Researcher: The target is the J domain of putative J domain-containing protein R445 from Acanthamoeba polyphaga mimivirus.

Target sequence: DLYKILGLTNDVCKESDCDERIRKAYARKAKKYHPDKYPGKKDIVEIFELITMAYDVLKDEKQRNEYNQRL

Starting nanobody, numbered sequentially: QVQLVESGGGLVQAGGSLRLSCAASGFTDDSPITAWYRQAPGKQRELVAAIDSYGGAMYADFVKGRFTISRGNAKNTVYLQMNSLSVEDTAVYYCATFGLDEDGDILAYWGQGTQVTVSS

Folding the sequences together gives this model.
Amino acid sequence: DLYKILGLTNDVCKESDCDERIRKAYARKAKKYHPDKYPGKKDIVEIFELITMAYDVLKDEKQRNEYNQRL
Amino acid sequence: QVQLVESGGGLVQAGGSLRLSCAASGFTDDSPITAWYRQAPGKQRELVAAIDSYGGAMYADFVKGRFTISRGNAKNTVYLQMNSLSVEDTAVYYCATFGLDEDGDILAYWGQGTQVTVSS
Repeated sequence: DLYKILGLTNDVCKESDCDERIRKAYARKAKKYHPDKYPGKKDIVEIFELITMAYDVLKDEKQRNEYNQRL
Repeated sequence: QVQLVESGGGLVQAGGSLRLSCAASGFTDDSPITAWYRQAPGKQRELVAAIDSYGGAMYADFVKGRFTISRGNAKNTVYLQMNSLSVEDTAVYYCATFGLDEDGDILAYWGQGTQVTVSS
């Protein structure tokens, strides 16, 4: 699931700091897979795109809730 | 050992439709995401759509509702239904599956690619 791409569990939003935990998880993954820092790393651009798409869905409460209904 | 095989590409007229298939074999224990990417000549490979094991679908902005990603009943096949195709959709389309290694690093597994050519 998308939470796993960010290094989270899909129950992260059972707590009141869900938005902050999601944002911090994205920051960690974006730093690890940043194409400008690691241009020769295999698949880094594609992985960064995936991480960013996962964050874009989960950062927005409405899109996140729609995604969660499928879990 | 993960193997991914794409099929369904070909030549289609603008405004037409194609359905791409990605068949996965061999287990990746926690393969959380399967995605379609595409690469036009001279361009960077770009994410088109992704689907997780629970059927959660995501799309790049340029898709604009024209493509639908889905899973087959057996969950080892992922489809990309492409409608309203235009010349800009001409590319090699790749299926990818993403898993995690022992350190939590994301690993990508790729298929061979299938050519989609849209003629005007």

Every gain, loss and tie described here, like every structure, is computed rather than measured.

How does the first round go, with F98W and A108N in the binder's CDR3?

Modeller: The pair is disfavored by the calculation. Phe98 rests on target Leu50, and the larger tryptophan also reaches Glu46 and Ile47. Ala108 touches target Asp43, to which asparagine forms a hydrogen bond. These added contacts don't explain the loss, and neither mutation can be blamed alone. The starting design remains the incumbent, our best so far.

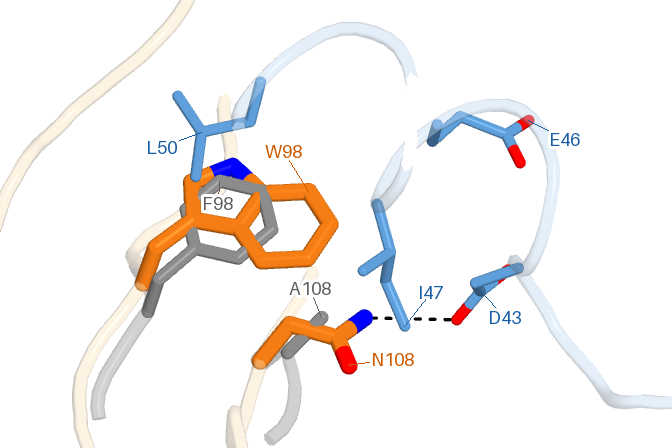
F98W and A108N near target Asp43, Glu46, Ile47 and Leu50, with old side chains gray, new ones orange and target residues blue. In every panel, a dashed line is a polar contact in that particular model; the description keeps to bonds found in a majority of the models.

Researcher: What about G55R, in CDR2?

Modeller: The calculation is indifferent, so Gly55 stays. Glycine only grazes target Arg70, and arginine does no more despite its length and charge.

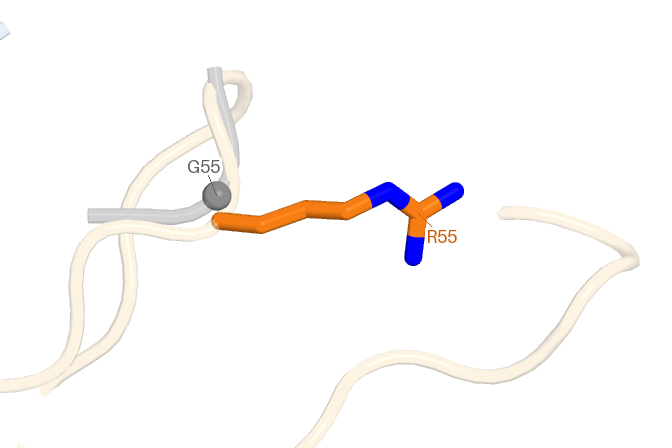
G55R, with no target residue near enough to be drawn.

Researcher: And D105N, in CDR3?

Modeller: It comes out level with the incumbent and isn't kept. Asp105 forms a salt bridge with target Lys32, while asparagine makes a hydrogen bond to it. A neutral polar partner seems to serve that lysine about as well.

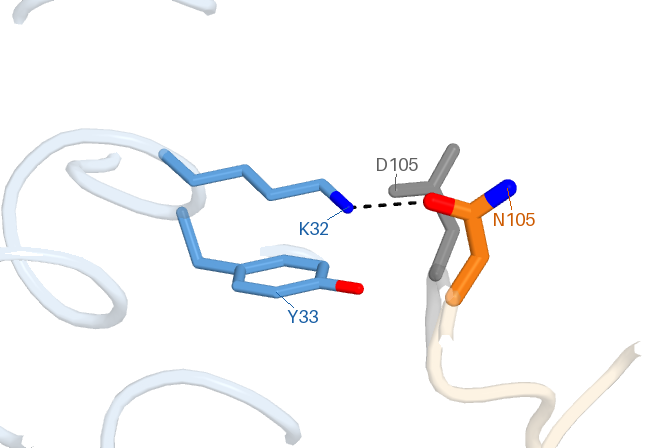
D105N beside target Lys32 and Tyr33.

Researcher: How does M58W fare in CDR2?

Modeller: It is a tie, and methionine stays. Met58 lies against target Leu2, Met53 and Val57. Tryptophan covers the same hydrophobic patch and adds target Tyr67, but binder Asp52 stops nestling against that ring, so one contact may simply replace another.

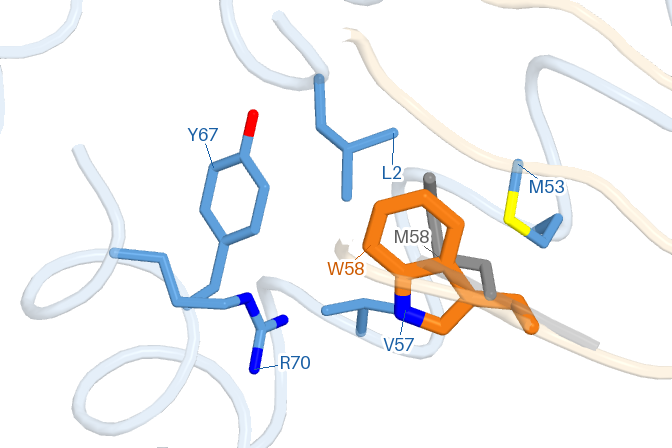
M58W among target Leu2, Met53, Val57 and Tyr67.

Researcher: What happens with D30Y in CDR1 together with Y54N in CDR2?

Modeller: The calculation has no real preference, so both are dropped. Binder position 30 makes no lasting contact as either residue. Tyr54 leans on target Leu71, whereas asparagine only skims Arg70 and Leu71, which suggests the ring contributes little in this design.

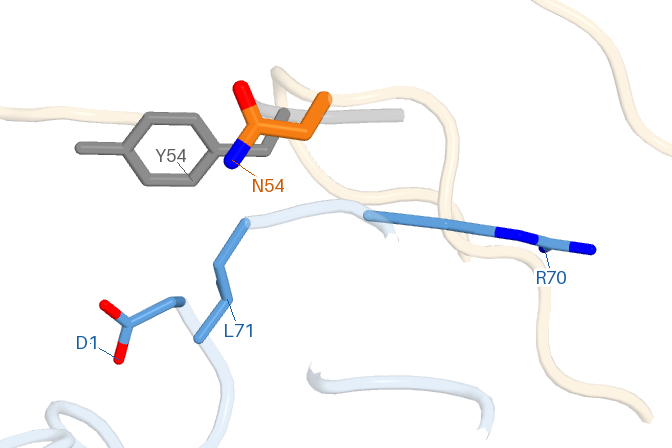
Y54N near target Asp1, Arg70 and Leu71.

Researcher: And P32R, in CDR1?

Modeller: The effect is neutral, and the incumbent stands. Neither proline nor arginine settles against the target, so the new charge finds no steady partner there.

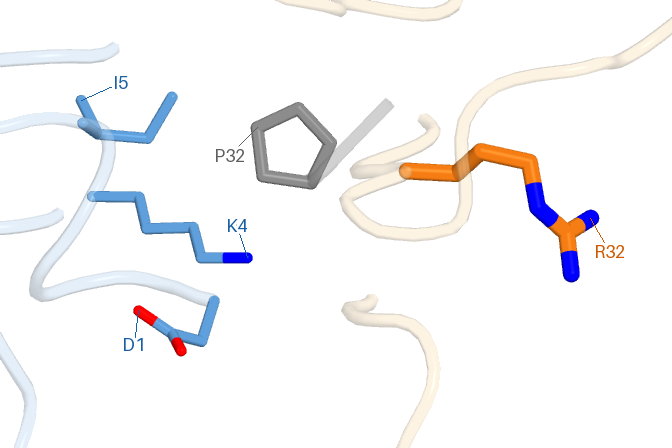
P32R with target Asp1, Lys4 and Ile5.

Researcher: What does D52S do in CDR2?

Modeller: It is neither favored nor disfavored, and Asp52 is retained. Aspartate both touches target Tyr67 and hydrogen-bonds to it. Serine stays in contact without the bond, so that bond appears dispensable here.

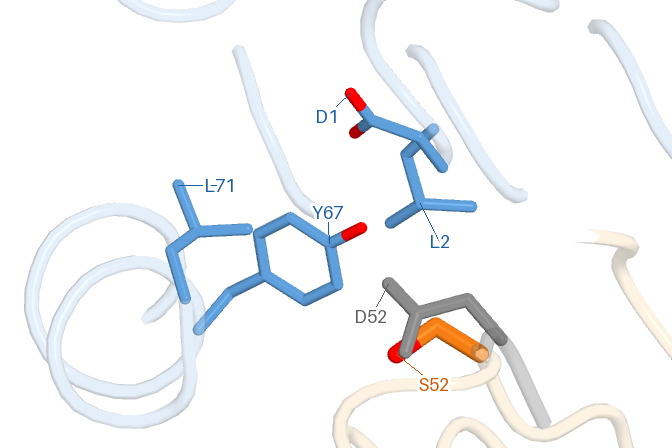
D52S beside target Asp1, Leu2, Tyr67 and Leu71.

Researcher: How about D30W with A108H?

Modeller: The calculation disfavors this combination, and it is discarded. Trp30, like the aspartate before it, has no stable hold on the target. His108 keeps alanine's contact with target Asp43 and adds Ile47, while the binder's framework Gln44 loses target Val45. Position 108 is the likelier cause because it lies at the interface, but this round doesn't isolate it.

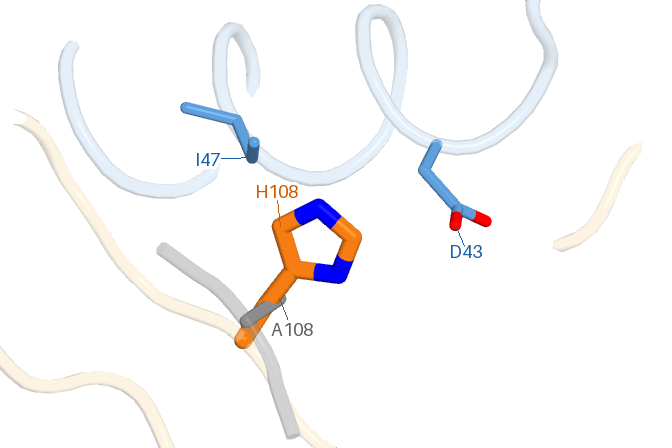
A108H next to target Asp43 and Ile47.

Researcher: What comes of I106V, in CDR3?

Modeller: Essentially no change, so isoleucine stays. Both residues hydrogen-bond through their backbone to target Tyr33 and sit against Tyr33 and Ile47. The shorter valine no longer reaches target Ile51, apparently at little cost.

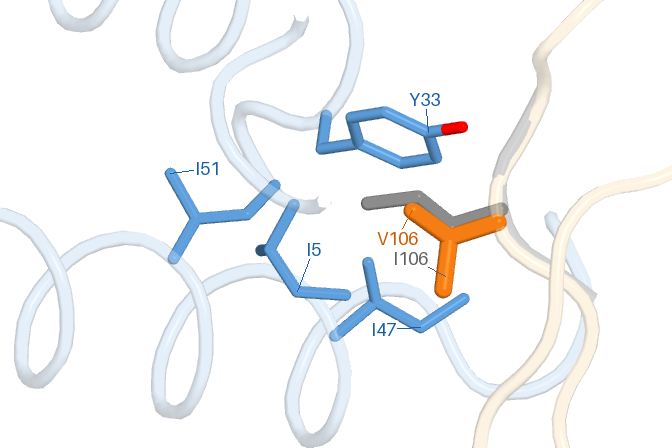
I106V among target Ile5, Tyr33, Ile47 and Ile51.

Researcher: And Y54H?

Modeller: It roughly matches the incumbent and isn't adopted. Histidine preserves tyrosine's contact with target Leu71 and also lies against Arg70, an addition that brings no computed advantage.

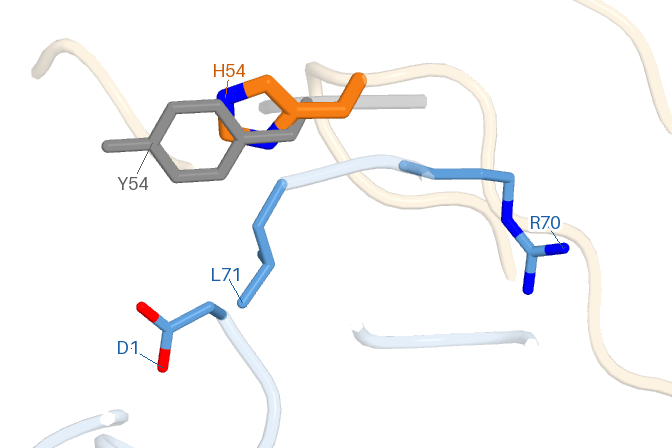
Y54H near target Asp1, Arg70 and Leu71.

Researcher: How does A108L do by itself?

Modeller: The calculation rates it about even, so Ala108 remains. Leucine trades alanine's contact with target Asp43 for Glu46 and Ile47, and binder Phe98 picks up target Lys4 and Ile5. A larger side chain evidently fits, though here it yields no net gain.

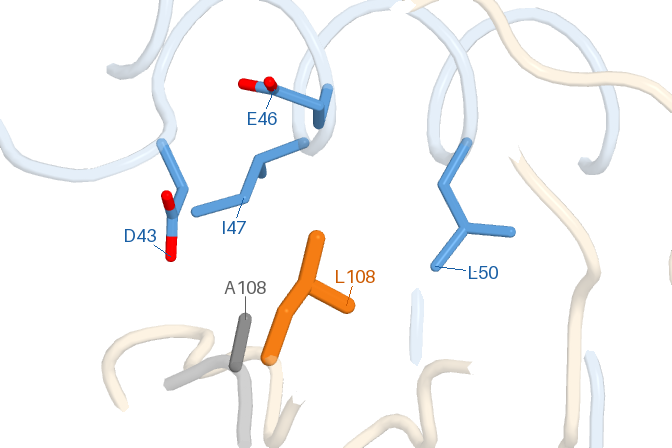
A108L with target Asp43, Glu46, Ile47 and Leu50.

Researcher: What about G56F, in CDR2?

Modeller: This mutation is favored by the calculation and gives a new incumbent. Glycine merely brushes target Tyr67 and Arg70, while phenylalanine settles against both and against Val57. The ring probably covers nonpolar surface that glycine left open. The gain comes even though binder Gln44 loses target Val45 and binder Arg45 fits less closely against target Glu46.

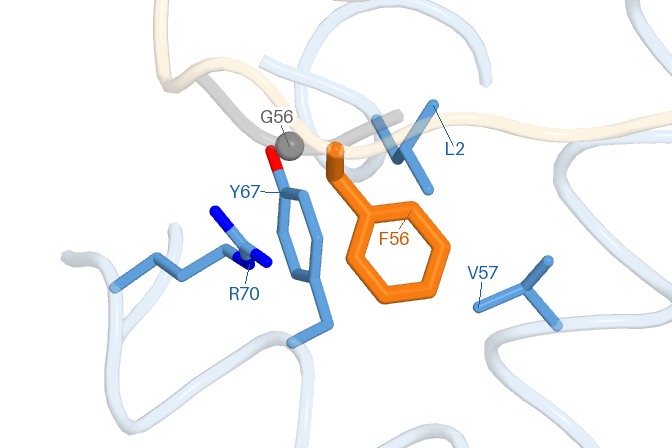
G56F among target Leu2, Val57, Tyr67 and Arg70.

Researcher: With Phe56 in place, what follows from I33T in CDR1 plus G55D?

Modeller: The calculation favors the pair, and both are carried forward. Binder Ile33 rests on target Ile5, whereas threonine only lightly meets Asp1, Ile5 and Leu50. Asp55, like glycine, hardly reaches target Arg70, although their opposite charges may attract.

Elsewhere, binder Asp52 gains hydrogen bonds to the backbone of target Asp1 and Leu2, and binder Arg45 closes up on target Glu46 again. Binder Phe98 and Ile106 give up contacts they had in the incumbent, with target Ile47 and Ile5 respectively. CDR2 may be seating better, but neither mutation can take the credit alone.

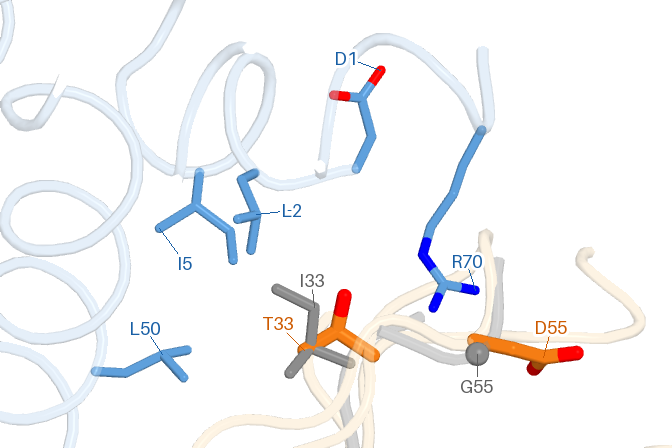
I33T and G55D with target Asp1, Leu2, Ile5, Leu50 and Arg70.

Researcher: What is the result of F56D?

Modeller: It is strongly disfavored by the calculation, so Phe56 stays. In the incumbent, the ring is surrounded by target Leu2, Val57, Glu66, Tyr67 and Arg70. Aspartate keeps only Tyr67 and Arg70, forming a salt bridge with the latter. Binder Asp52 also loses its hold on target Leu2, hydrogen bond included, and the backbone of binder Tyr54 loses its bond to Arg70. The salt bridge seems a poor substitute for a ring that fills this site and may brace the loop.

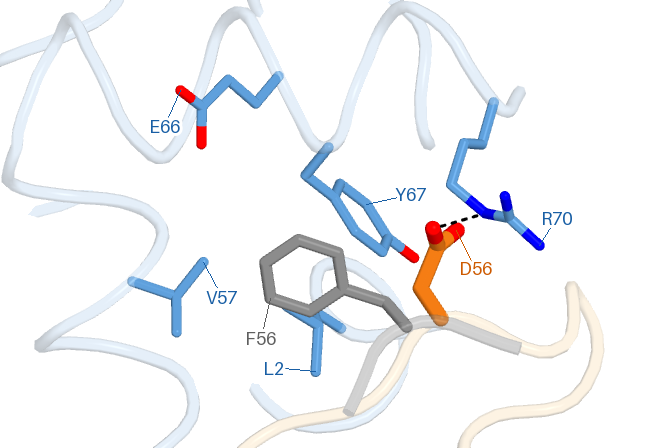
F56D among target Leu2, Val57, Glu66, Tyr67 and Arg70.

Researcher: And Y54R?

Modeller: The calculation disfavors it, leaving the incumbent unchanged. By now Tyr54 touches target Asp1, Arg70 and Leu71, hydrogen-bonds to Asn10, and bonds through its backbone to Arg70. Arginine forms a salt bridge with Asp1, hydrogen-bonds to Tyr67 and to the backbone of Tyr67 and Arg70, and lies along Tyr67, Arg70 and Leu71. However, the Asn10 bond disappears, as does binder Asp52's bond to the backbone of Asp1. Those losses may be what matters, since the neutral rounds with asparagine and histidine came before either bond had formed.

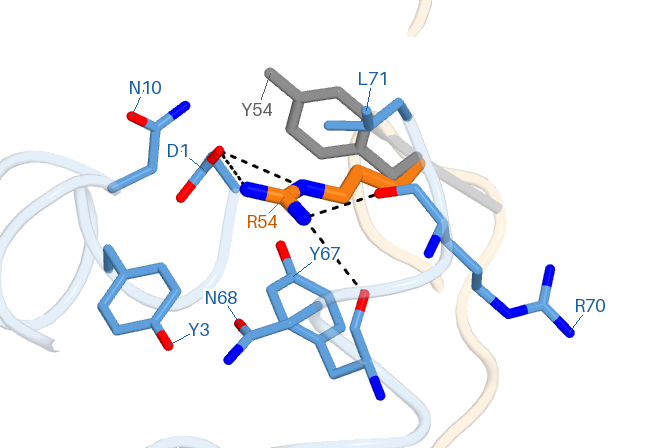
Y54R near target Asp1, Asn10, Tyr67, Arg70 and Leu71.

Researcher: How does A108L fare on this incumbent?

Modeller: Here it is favored by the calculation and is kept. As before, leucine leaves target Asp43 for Glu46 and Ile47, and binder Phe98 gains target Lys4 and Ile5. Binder Ile106 also loses target Ile51. Leucine is a reasonable hydrophobic partner for Ile47, but the same gains were neutral earlier. The benefit apparently depends on the intervening mutations, in a way the contacts don't explain.

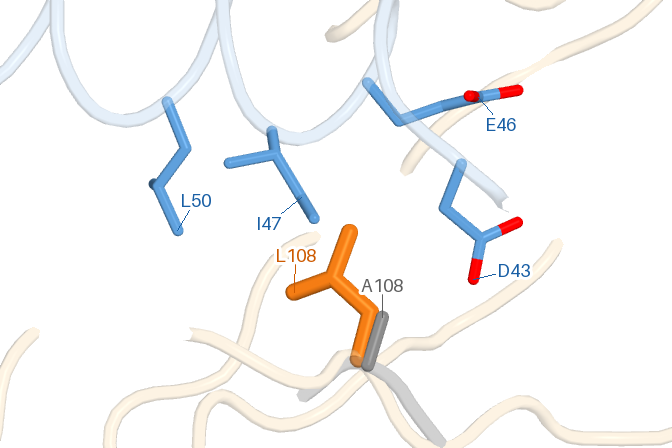
A108L beside target Asp43, Glu46, Ile47 and Leu50.

Researcher: Which design is best overall?

Modeller: The one carrying I33T, G55D, G56F and A108L. The calculation strongly favors it over the start, and its interface is predicted with confidence.

Its sequence is: QVQLVESGGGLVQAGGSLRLSCAASGFTDDSPTTAWYRQAPGKQRELVAAIDSYDFAMYADFVKGRFTISRGNAKNTVYLQMNSLSVEDTAVYYCATFGLDEDGDILLYWGQGTQVTVSS

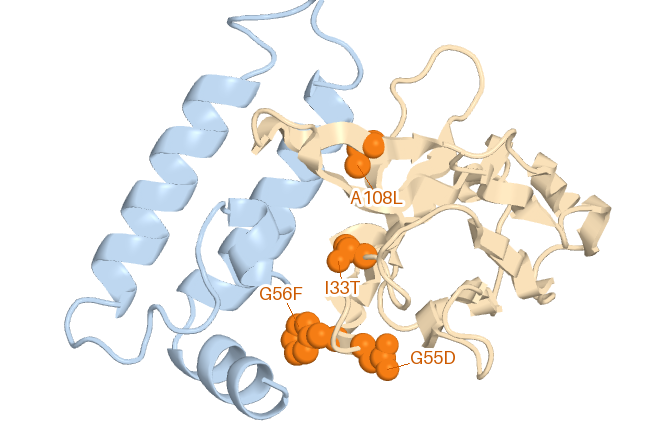
The whole final complex, with the target pale blue, the binder pale orange and the side chains that differ from the start as orange spheres.

Researcher: What does this target want from a binder?

Modeller: Most clearly, the predictions favor a large hydrophobic side chain at binder position 56, where phenylalanine meets target Leu2, Val57 and Tyr67. Around it they favor Thr33 and Asp55 as a pair, with Asp52 and Tyr54 hydrogen-bonding near the target's N terminus. In that setting, they prefer leucine to alanine at 108, against target Glu46 and Ile47.

Nonpolar binder residues carry much of the remaining modelled interface: Met58 on target Met53 and Val57, Phe98 on Ile5 and Leu50, and Ile106 on Tyr33 and Ile47. Binder position 105 accepts an acid or an amide facing target Lys32. Framework Tyr37, Arg45, Leu47 and Trp110 engage the target from Asp43 to Met53, though no round varies them.

The predictions argue against aspartate at 56 above all, then arginine at 54 and the pairs F98W with A108N and D30W with A108H. Each adds a bond or contact yet is disfavored, so weigh any new interaction against what it displaces and the design it enters.